Designing a nanobody against an arrestin-like protein

The target is an arrestin-like N-terminal domain-containing protein from unclassified Planctomycetota.

Target sequence: MAKLGIELNGNKTVFAPGEPVEGRIEWHLDANPTALELSLLWYTSGKGTRDVGLCGTHRVEHPGSFGSDNFRFTLPPGPYSFSGRLISLIWTLELTSTPGDETVRQEIVLSPTGKEITLPAISPMPSGQDEPS

Starting nanobody, numbered sequentially along the chain: EVQLQESGGGLVQAGGSLRLSCAASGSIAGFLRVGWYRQAPGKQREVVAVIRLSGSTSYVDSVKGRFTISRDNAKNTVYLQMNSLKPEDTAVYYCNVRYVGEPERKEWGKGTLVTVSS

Predicted starting complex, target first:
């Protein structure tokens, strides 16, 4: 069966600014694609217009029906990932084949410390601020 | 949600040219990819050309060198310039978008008929 894969080195999914995002793409397809393209990008999800920022691309021309290839991206200073009730900013790797419709994605986190953060839920009154959740 | 409207189809003699347009109801700047597909009677829908967020393009071999996909983000429109048309290019042509972050979400236009007479 047709399959695309993204493997991050060390299964690392949380990064600080300037850190390399390294890994390998793999493919096992029914036919020879013209190209594979891996994009590192961020987007907003939730209310309003979806904003998108393209950080970089890694393209394999005439890759054959199966194979693998290494990639490396350098993350910019921002924007940082966050998860809010109304809007989230999500970093992702998205791998597509052409002319086929195959695609796979791998979310990552860009944070100031290289550790995952979760934004608190929006609260109109801070009546429970001293209780951790 | 984006609505897509194709235009520019019609009847043309072999060797002729047409320019298809795919007008979107909203911004196209953030689409992961936009593609032109076609479906001839009794056949499965097939990809013709793709333009990606990066600006890179890909074409099925049967149209390479004859067709050109392009985009105008200011007009929220994607084009397919079709030159040196052949009778085997006869089909209903559709545009399709793939959204960043939502690989299962696809939006299709209603299609525009291209008929190439010999």
């Amino acid at each position: 069966m047709a399959k695309l894969g993204i493997e991050l080195n060390g299964n690392k999914t949380v990064f600080a600014p300037g850190e390399p995002v390294e890994g390998r793409i793999e493919w096992h397809l029914d036919a020879n694609p013209t190209a594979l393209e891996l994009s590192l990008l961020w987007y907003t999800s939730g209310k309003g217009t979806r904003d998108v920022g393209l950080c970089g691309t890694h393209r394999v021309e005439h890759p054959g029906s199966f194979g693998s290839d290494n990639f490396r991206f350098t993350l910019p200073p921002g924007p940082y990932s966050f998860s809010g009730r109304l809007i989230s900013l999500i970093w992702t790797l998205e791998l597509t084949s052409t002319p086929g419709d195959e695609t796979v994605r791998q979310e990552i986190v860009l944070s100031p410390t290289g550790k995952e953060i979760t934004l608190p839920a929006i609260s109109p009154m801070p009546s429970g601020q001293d209780e951790p959740s | 949600e984006v609505q897509l409207q194709e235009s520019g189809g019609g009847l043309v003699q072999a060797g002729g040219s047409l320019r298809l347009s795919c007008a979107a109801s909203g911004s196209i700047a953030g689409f992961l990819r936009v593609g032109w597909y076609r479906q001839a009677p009794g056949k499965q829908r097939e990809v013709v050309a793709v333009i990606r967020l990066s600006g890179s393009t890909s074409y099925v071999d049967s149209v390479k060198g004859r067709f050109t996909i392009s985009r105008d983000n200011a007009k929220n429109t994607v084009y397919l310039q079709m030159n040196s048309l052949k009778p085997e290019d006869t089909a209903v042509y559709y545009c399709n978008v793939r959204y960043v972050g939502e690989p299962e979400r696809k939006e299709w236009g209603k299609g525009t008929l291209v008929t190439v007479s010999s």

All structures and binding outcomes here come from a model's prediction of each variant's interface, not from measurement.

Mutant 1. P103K replaces a CDR3 proline that rests on target Thr103. Predicted binding is essentially unchanged, so the starting design stays. The lysine finds no lasting partner, and binder Lys106 loses its salt bridge to target Asp101, while binder Arg33 now packs against that aspartate. The proline's contact seems dispensable.

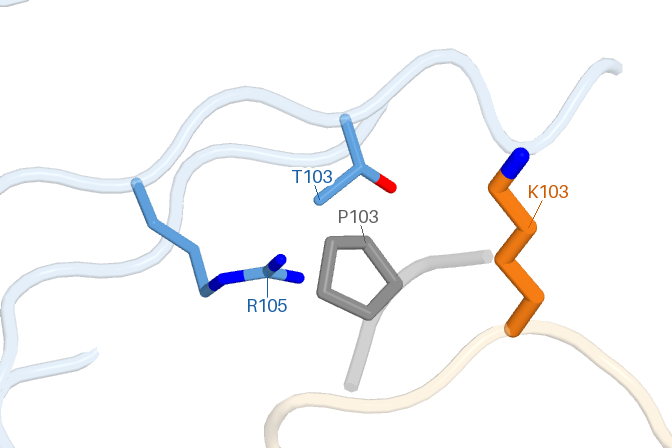
P103K beside target Thr103 and Arg105, with the old side chain gray, the new one orange and target residues blue. Only one of the repeated predictions is pictured each time, with dashes for its possible hydrogen bonds; only those that persist from model to model count as bonds in the text.

Mutant 2. L53I alters a CDR2 leucine that lies against target Leu54. The mutant is predicted to bind more tightly and becomes the best design so far. Ile53 only grazes target Ser39, Val52 and Leu54, so the contacts do not explain the gain.

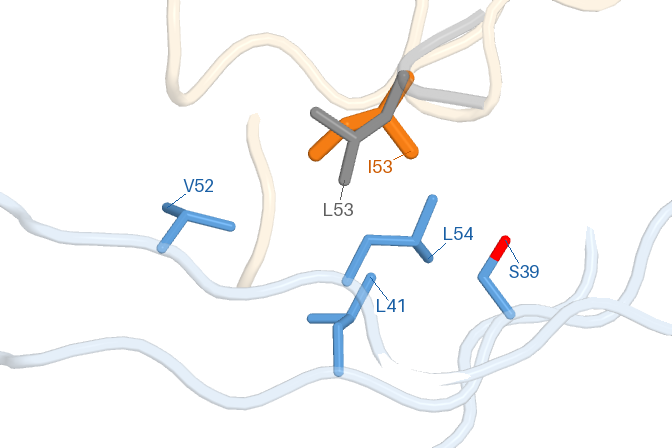
L53I with target Ser39, Leu41, Val52 and Leu54.

Mutant 3. S54N+T57L changes CDR2, where Ser54 hydrogen-bonds to target Glu37 and the Thr57 backbone to target Arg59. The pair underperforms in silico and is dropped. Asn54 merely brushes the target, Leu57 has no stable contact, and binder Ser56 also loses its bond to Arg59. A loosened polar network is the likely cause, though the two changes cannot be separated.

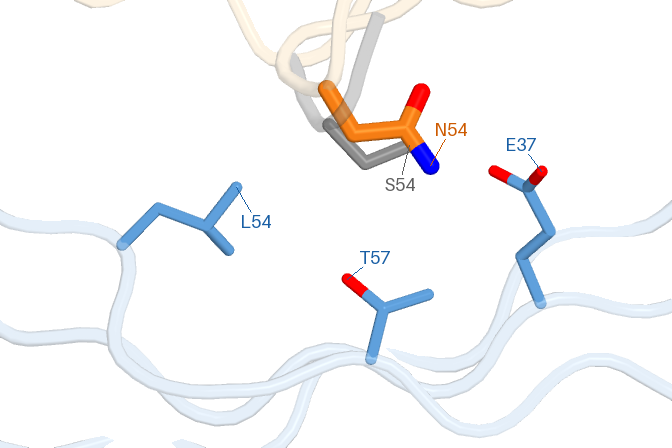
S54N with target Glu37, Leu54 and Thr57.

Mutant 4. L32Y puts an aromatic ring in CDR1, where leucine sits on target Glu94 and Thr96. This is expected to be a weaker binder than the best design so far. Tyr32 keeps those neighbors and reaches target Leu41, but CDR2 loses contacts with target Glu37, Arg59 and Thr98. The larger ring may nudge that loop out of place.

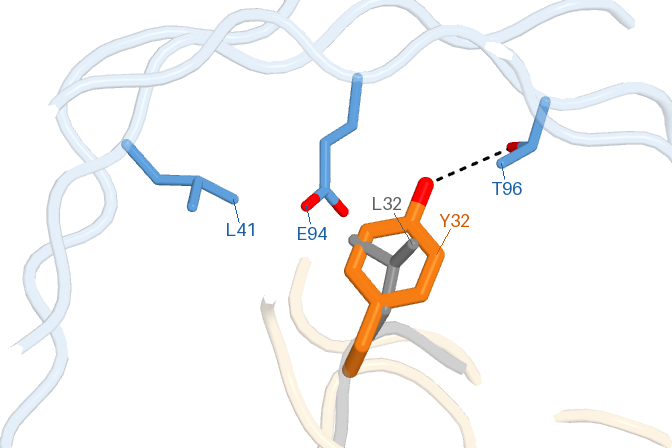
L32Y with target Leu41, Glu94 and Thr96.

Mutant 5. L32A shortens the same leucine over target Glu94 and Thr96. It performs about equally in silico and is not kept. Ala32 just reaches Glu94, and binder Glu102 gains a salt bridge to target Arg50. Position 32 appears to tolerate losing bulk better than gaining it.

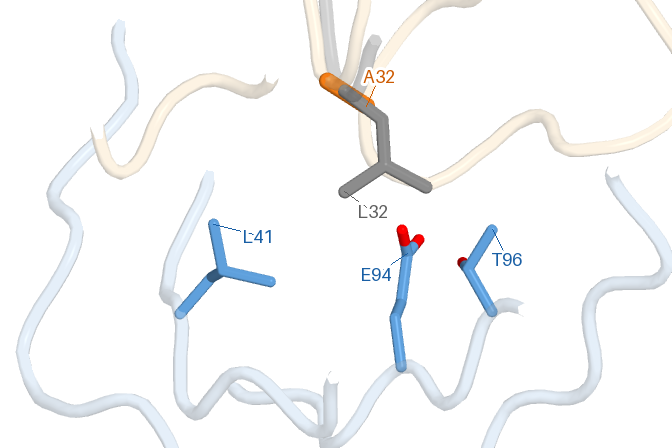
L32A with target Leu41, Glu94 and Thr96.

Mutant 6. I53D+G101Q replaces Ile53, in light contact with target Ser39, Val52 and Leu54, and CDR3 Gly101, whose backbone hydrogen-bonds to target Glu94. The mutant is predicted to bind far more weakly. Asp53 skims Val52 and Leu54, while Gln101 gives up Glu94, lies against target Tyr43 and Arg50, and bonds to the backbone of target Thr44. Either a charge beside hydrophobic residues or the lost backbone bond could be responsible.

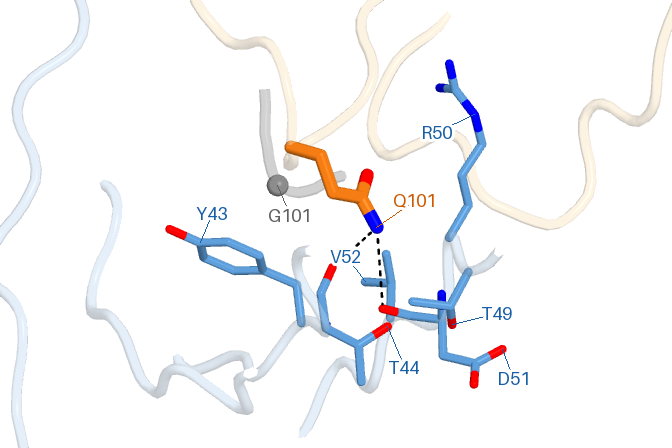
G101Q with target Tyr43, Thr44 and Arg50, the old binder overlaid on the new pose.

Mutant 7. L32Y+V100Y enlarges Leu32, on target Glu94 and Thr96, and CDR3 Val100, which nestles against target Leu41, Tyr43 and Val52 and bonds through its backbone to target Arg50. A much weaker binder is expected. Tyr100 retains the valine's contacts, whereas Tyr32 hardly meets the target. The loss exceeds that of L32Y alone, which suggests crowding, but the contacts do not account for its size.

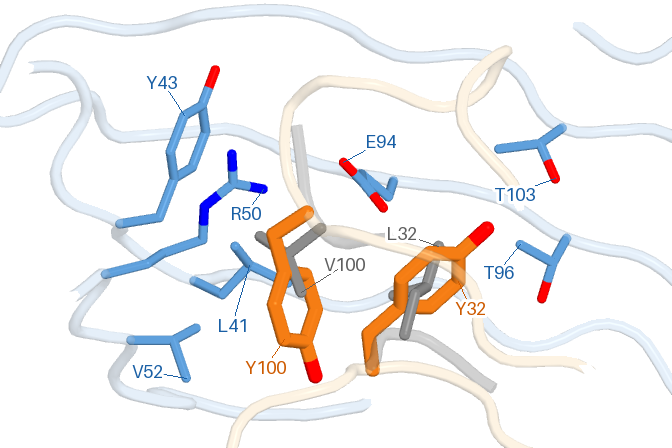
L32Y+V100Y with target Leu41, Tyr43, Val52, Glu94 and Thr96.

Mutant 8. V50H+R52L changes CDR2, where Val50 touches target Thr98. Binder Arg52 lies along target Glu37 and hydrogen-bonds to Thr98, but sits near the like charge of target Arg59. The pair outperforms in silico and joins L53I in the best design so far. His50 packs against target Pro99 and bonds to its backbone, and Leu52 covers Glu37 and Thr98. Relief of charge repulsion, the new histidine contacts or both may explain the gain.

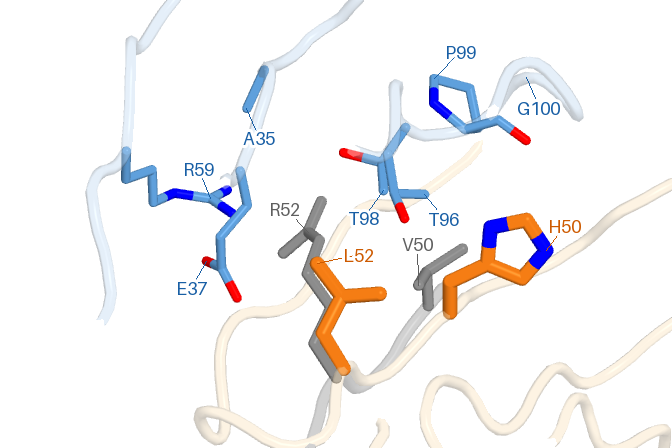
V50H+R52L with target Glu37, Arg59, Thr98 and Pro99.

Mutant 9. I53K puts a positive charge in place of Ile53, which now leans on target Leu41. Predicted binding is far weaker, so isoleucine stays. Lys53 meets target Val52 instead and the binder shifts, breaking the packing of its His50 on target Pro99 and its Leu52 on target Glu37. This hydrophobic patch probably suits a compact nonpolar side chain, which also fits the aspartate result.

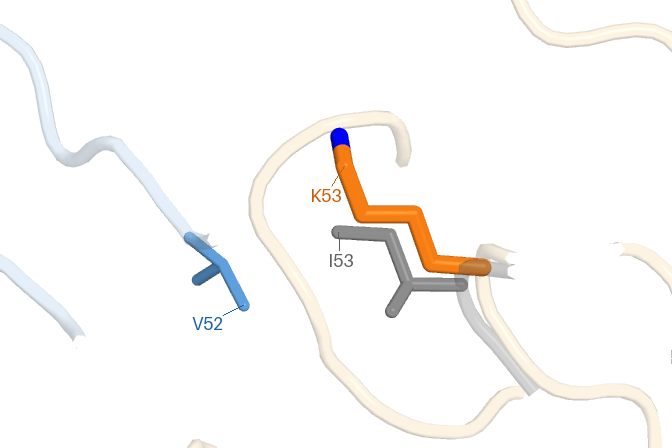
I53K with target Val52, the old binder overlaid on the new pose.

Mutant 10. S54F swaps the CDR2 serine that hydrogen-bonds to target Glu37 for a large nonpolar ring. In silico, it underperforms by a wide margin. Phe54 spreads over target Leu41, Gly53 and Leu54, but the hydrogen bond is gone and binder Ile53 leaves Leu41. The added packing apparently cannot repay those losses.

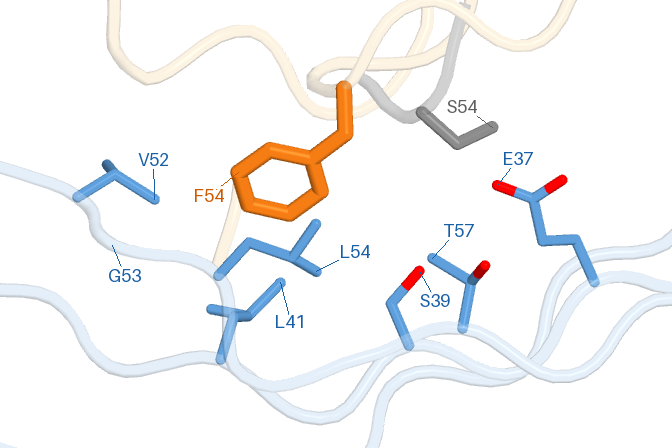
S54F with target Glu37, Leu41, Gly53 and Leu54.

Mutant 11. G101I adds a branched side chain where the CDR3 backbone bonds to target Glu94. The mutant is predicted to bind more weakly. Ile101 contacts target Tyr43 and Arg50, while the Glu94 bond disappears, as does the contact of binder Ile53 with target Leu41. Glycine probably allows a close backbone approach that a side chain prevents.

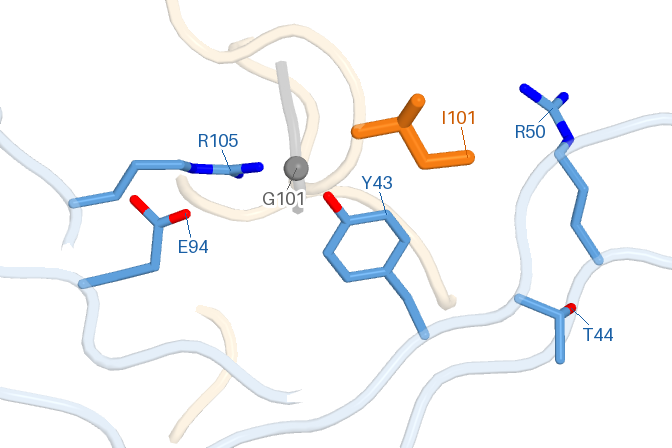
G101I with target Tyr43, Arg50 and Glu94.

Mutant 12. S54P removes the hydroxyl facing target Glu37 and restricts the CDR2 backbone. It is expected to be a far weaker binder. Pro54 touches only target Leu54, and binder His50 and Ile53 lose their packing on target Pro99 and Leu41, respectively. The missing hydrogen bond is again a likely cause, perhaps compounded by an altered loop shape.

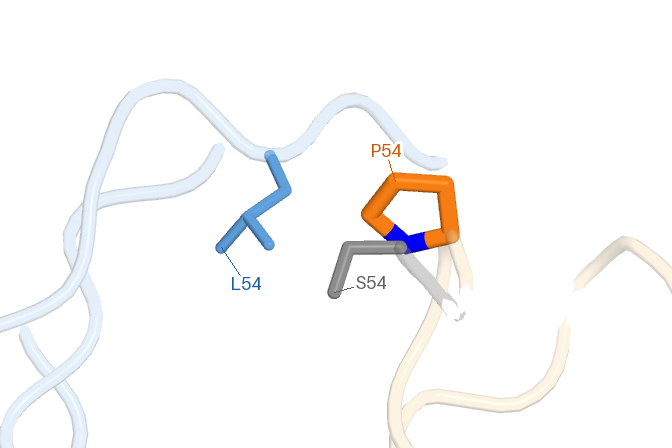
S54P with target Leu54, the old binder overlaid on the new pose.

Mutant 13. S56D replaces a CDR2 serine that hydrogen-bonds to target Glu37 and Arg59. Computed binding holds level, and the serine is retained. Asp56 sits against both residues, and the binder's Thr57 backbone regains its bond to Arg59. Attraction to the arginine may offset repulsion from the glutamate.

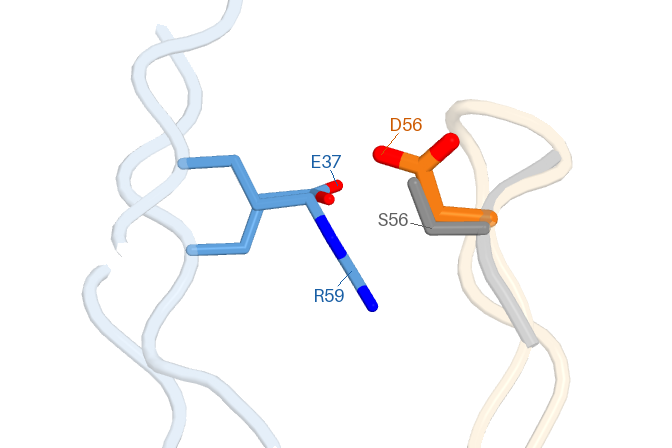
S56D with target Glu37 and Arg59.

Mutant 14. S54V exchanges the serine bonded to target Glu37 for a small hydrophobic residue. The model predicts that it binds much more weakly. Val54 rests on target Leu54 and Thr57, and binder Ile53 again parts from target Leu41. Since even this modest side chain is costly, the hydroxyl's bond seems to matter beyond size alone.

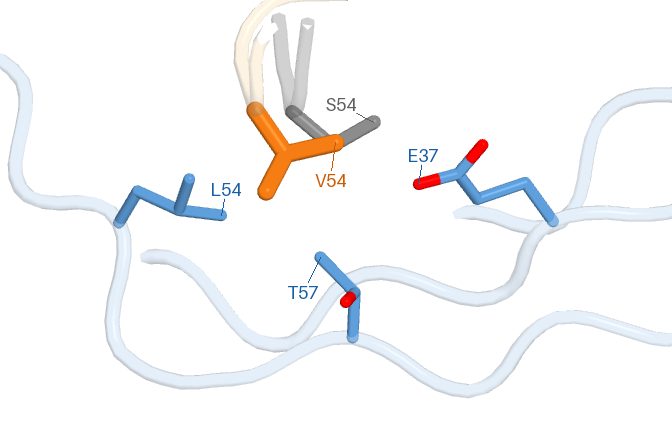
S54V with target Glu37, Leu54 and Thr57.

Mutant 15. G101S+K106S alters CDR3 at Gly101, backbone-bonded to target Glu94, and Lys106, salt-bridged to target Asp101. The combination underperforms the best design so far in silico. Ser101 trades Glu94 for target Tyr43, Ser106 has no persistent partner, and binder Arg98 also loses its salt bridge to Asp101. This matches the other replacements of Gly101, although the lost charge pairing could contribute too.

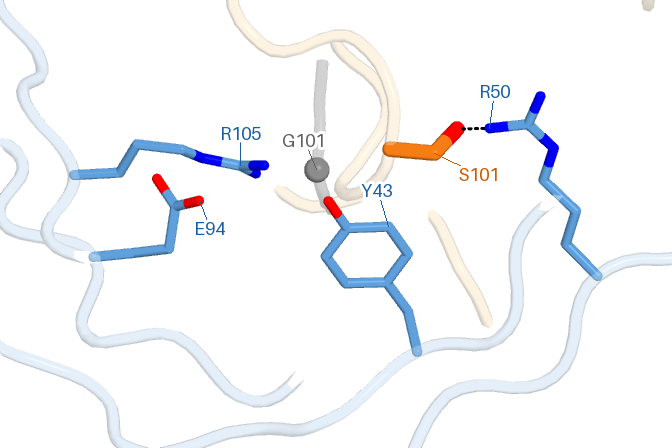
G101S with target Tyr43, Arg50, Glu94 and Arg105.

Mutant 16. R33S removes a CDR1 arginine that forms a salt bridge with target Asp101 and bonds to the backbone of target Gly100. The mutant is predicted to bind more tightly and becomes the best design so far. Ser33 has no consistent contact, but binder Tyr37 now hydrogen-bonds to Asp101, and binder Arg98 packs against it and bonds to target Thr103. Removing a long, charged side chain may let these neighbors settle around the aspartate.

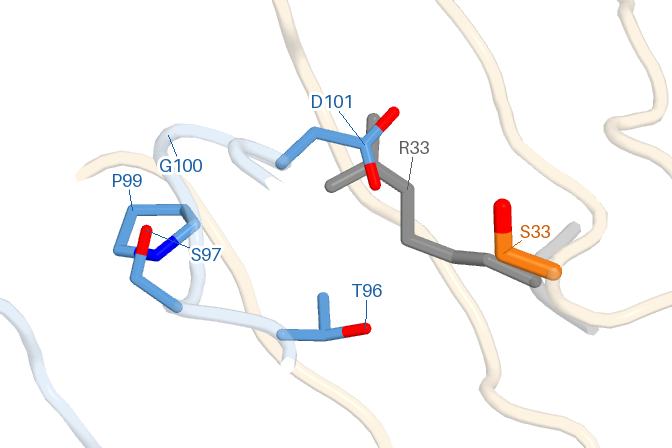
R33S with target Ser97, Gly100 and Asp101.

Mutant 17. H50V+P103V replaces CDR2 His50, against target Pro99, and CDR3 Pro103, against target Thr103 and Arg105. Expected binding is about the same, so neither change is carried forward. The valines keep the same partners, while contacts elsewhere are both gained and lost. Simple packing seems sufficient at these positions.

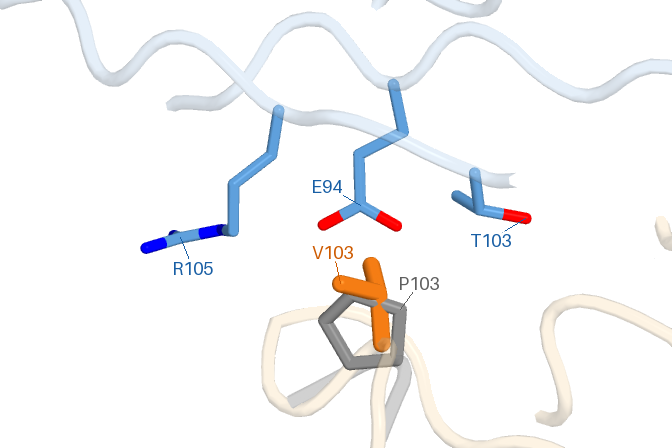
P103V with target Glu94, Thr103 and Arg105.

The best design overall is mutant 16, which carries R33S+V50H+R52L+L53I and is predicted to bind far more tightly than the starting nanobody.

Final sequence: EVQLQESGGGLVQAGGSLRLSCAASGSIAGFLSVGWYRQAPGKQREVVAHILISGSTSYVDSVKGRFTISRDNAKNTVYLQMNSLKPEDTAVYYCNVRYVGEPERKEWGKGTLVTVSS

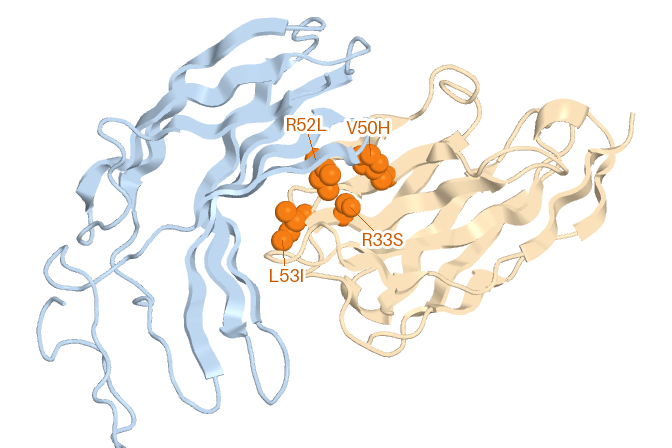
The final complex, with the target pale blue, the binder pale orange and side chains that differ from the start as orange spheres.

Against this target, the predictions favor a CDR2 that combines nonpolar packing with a well-placed hydroxyl: Leu52 on target Glu37 and Thr98, Ile53 on target Leu41, and Ser54 hydrogen-bonded to Glu37. Leucine at 52 avoids a positive charge near target Arg59, although it is only tested together with V50H. In CDR3, the favored design sets Val100 on target Leu41, Tyr43 and Val52, and keeps glycine at 101 for its backbone bond to target Glu94. Binder Tyr37 and Arg98 engage target Asp101, with a small serine preferred over arginine at binder position 33. Binder positions 50, 56 and 103 look more tolerant.

The predictions disfavor a charge at binder position 53, any tested replacement of Ser54, a side chain at 101, and tyrosine at 32, especially together with tyrosine at 100. Extra packing is a poor trade in these models when it costs the hydrogen bond from binder Ser54 to target Glu37 or from binder Gly101 to target Glu94.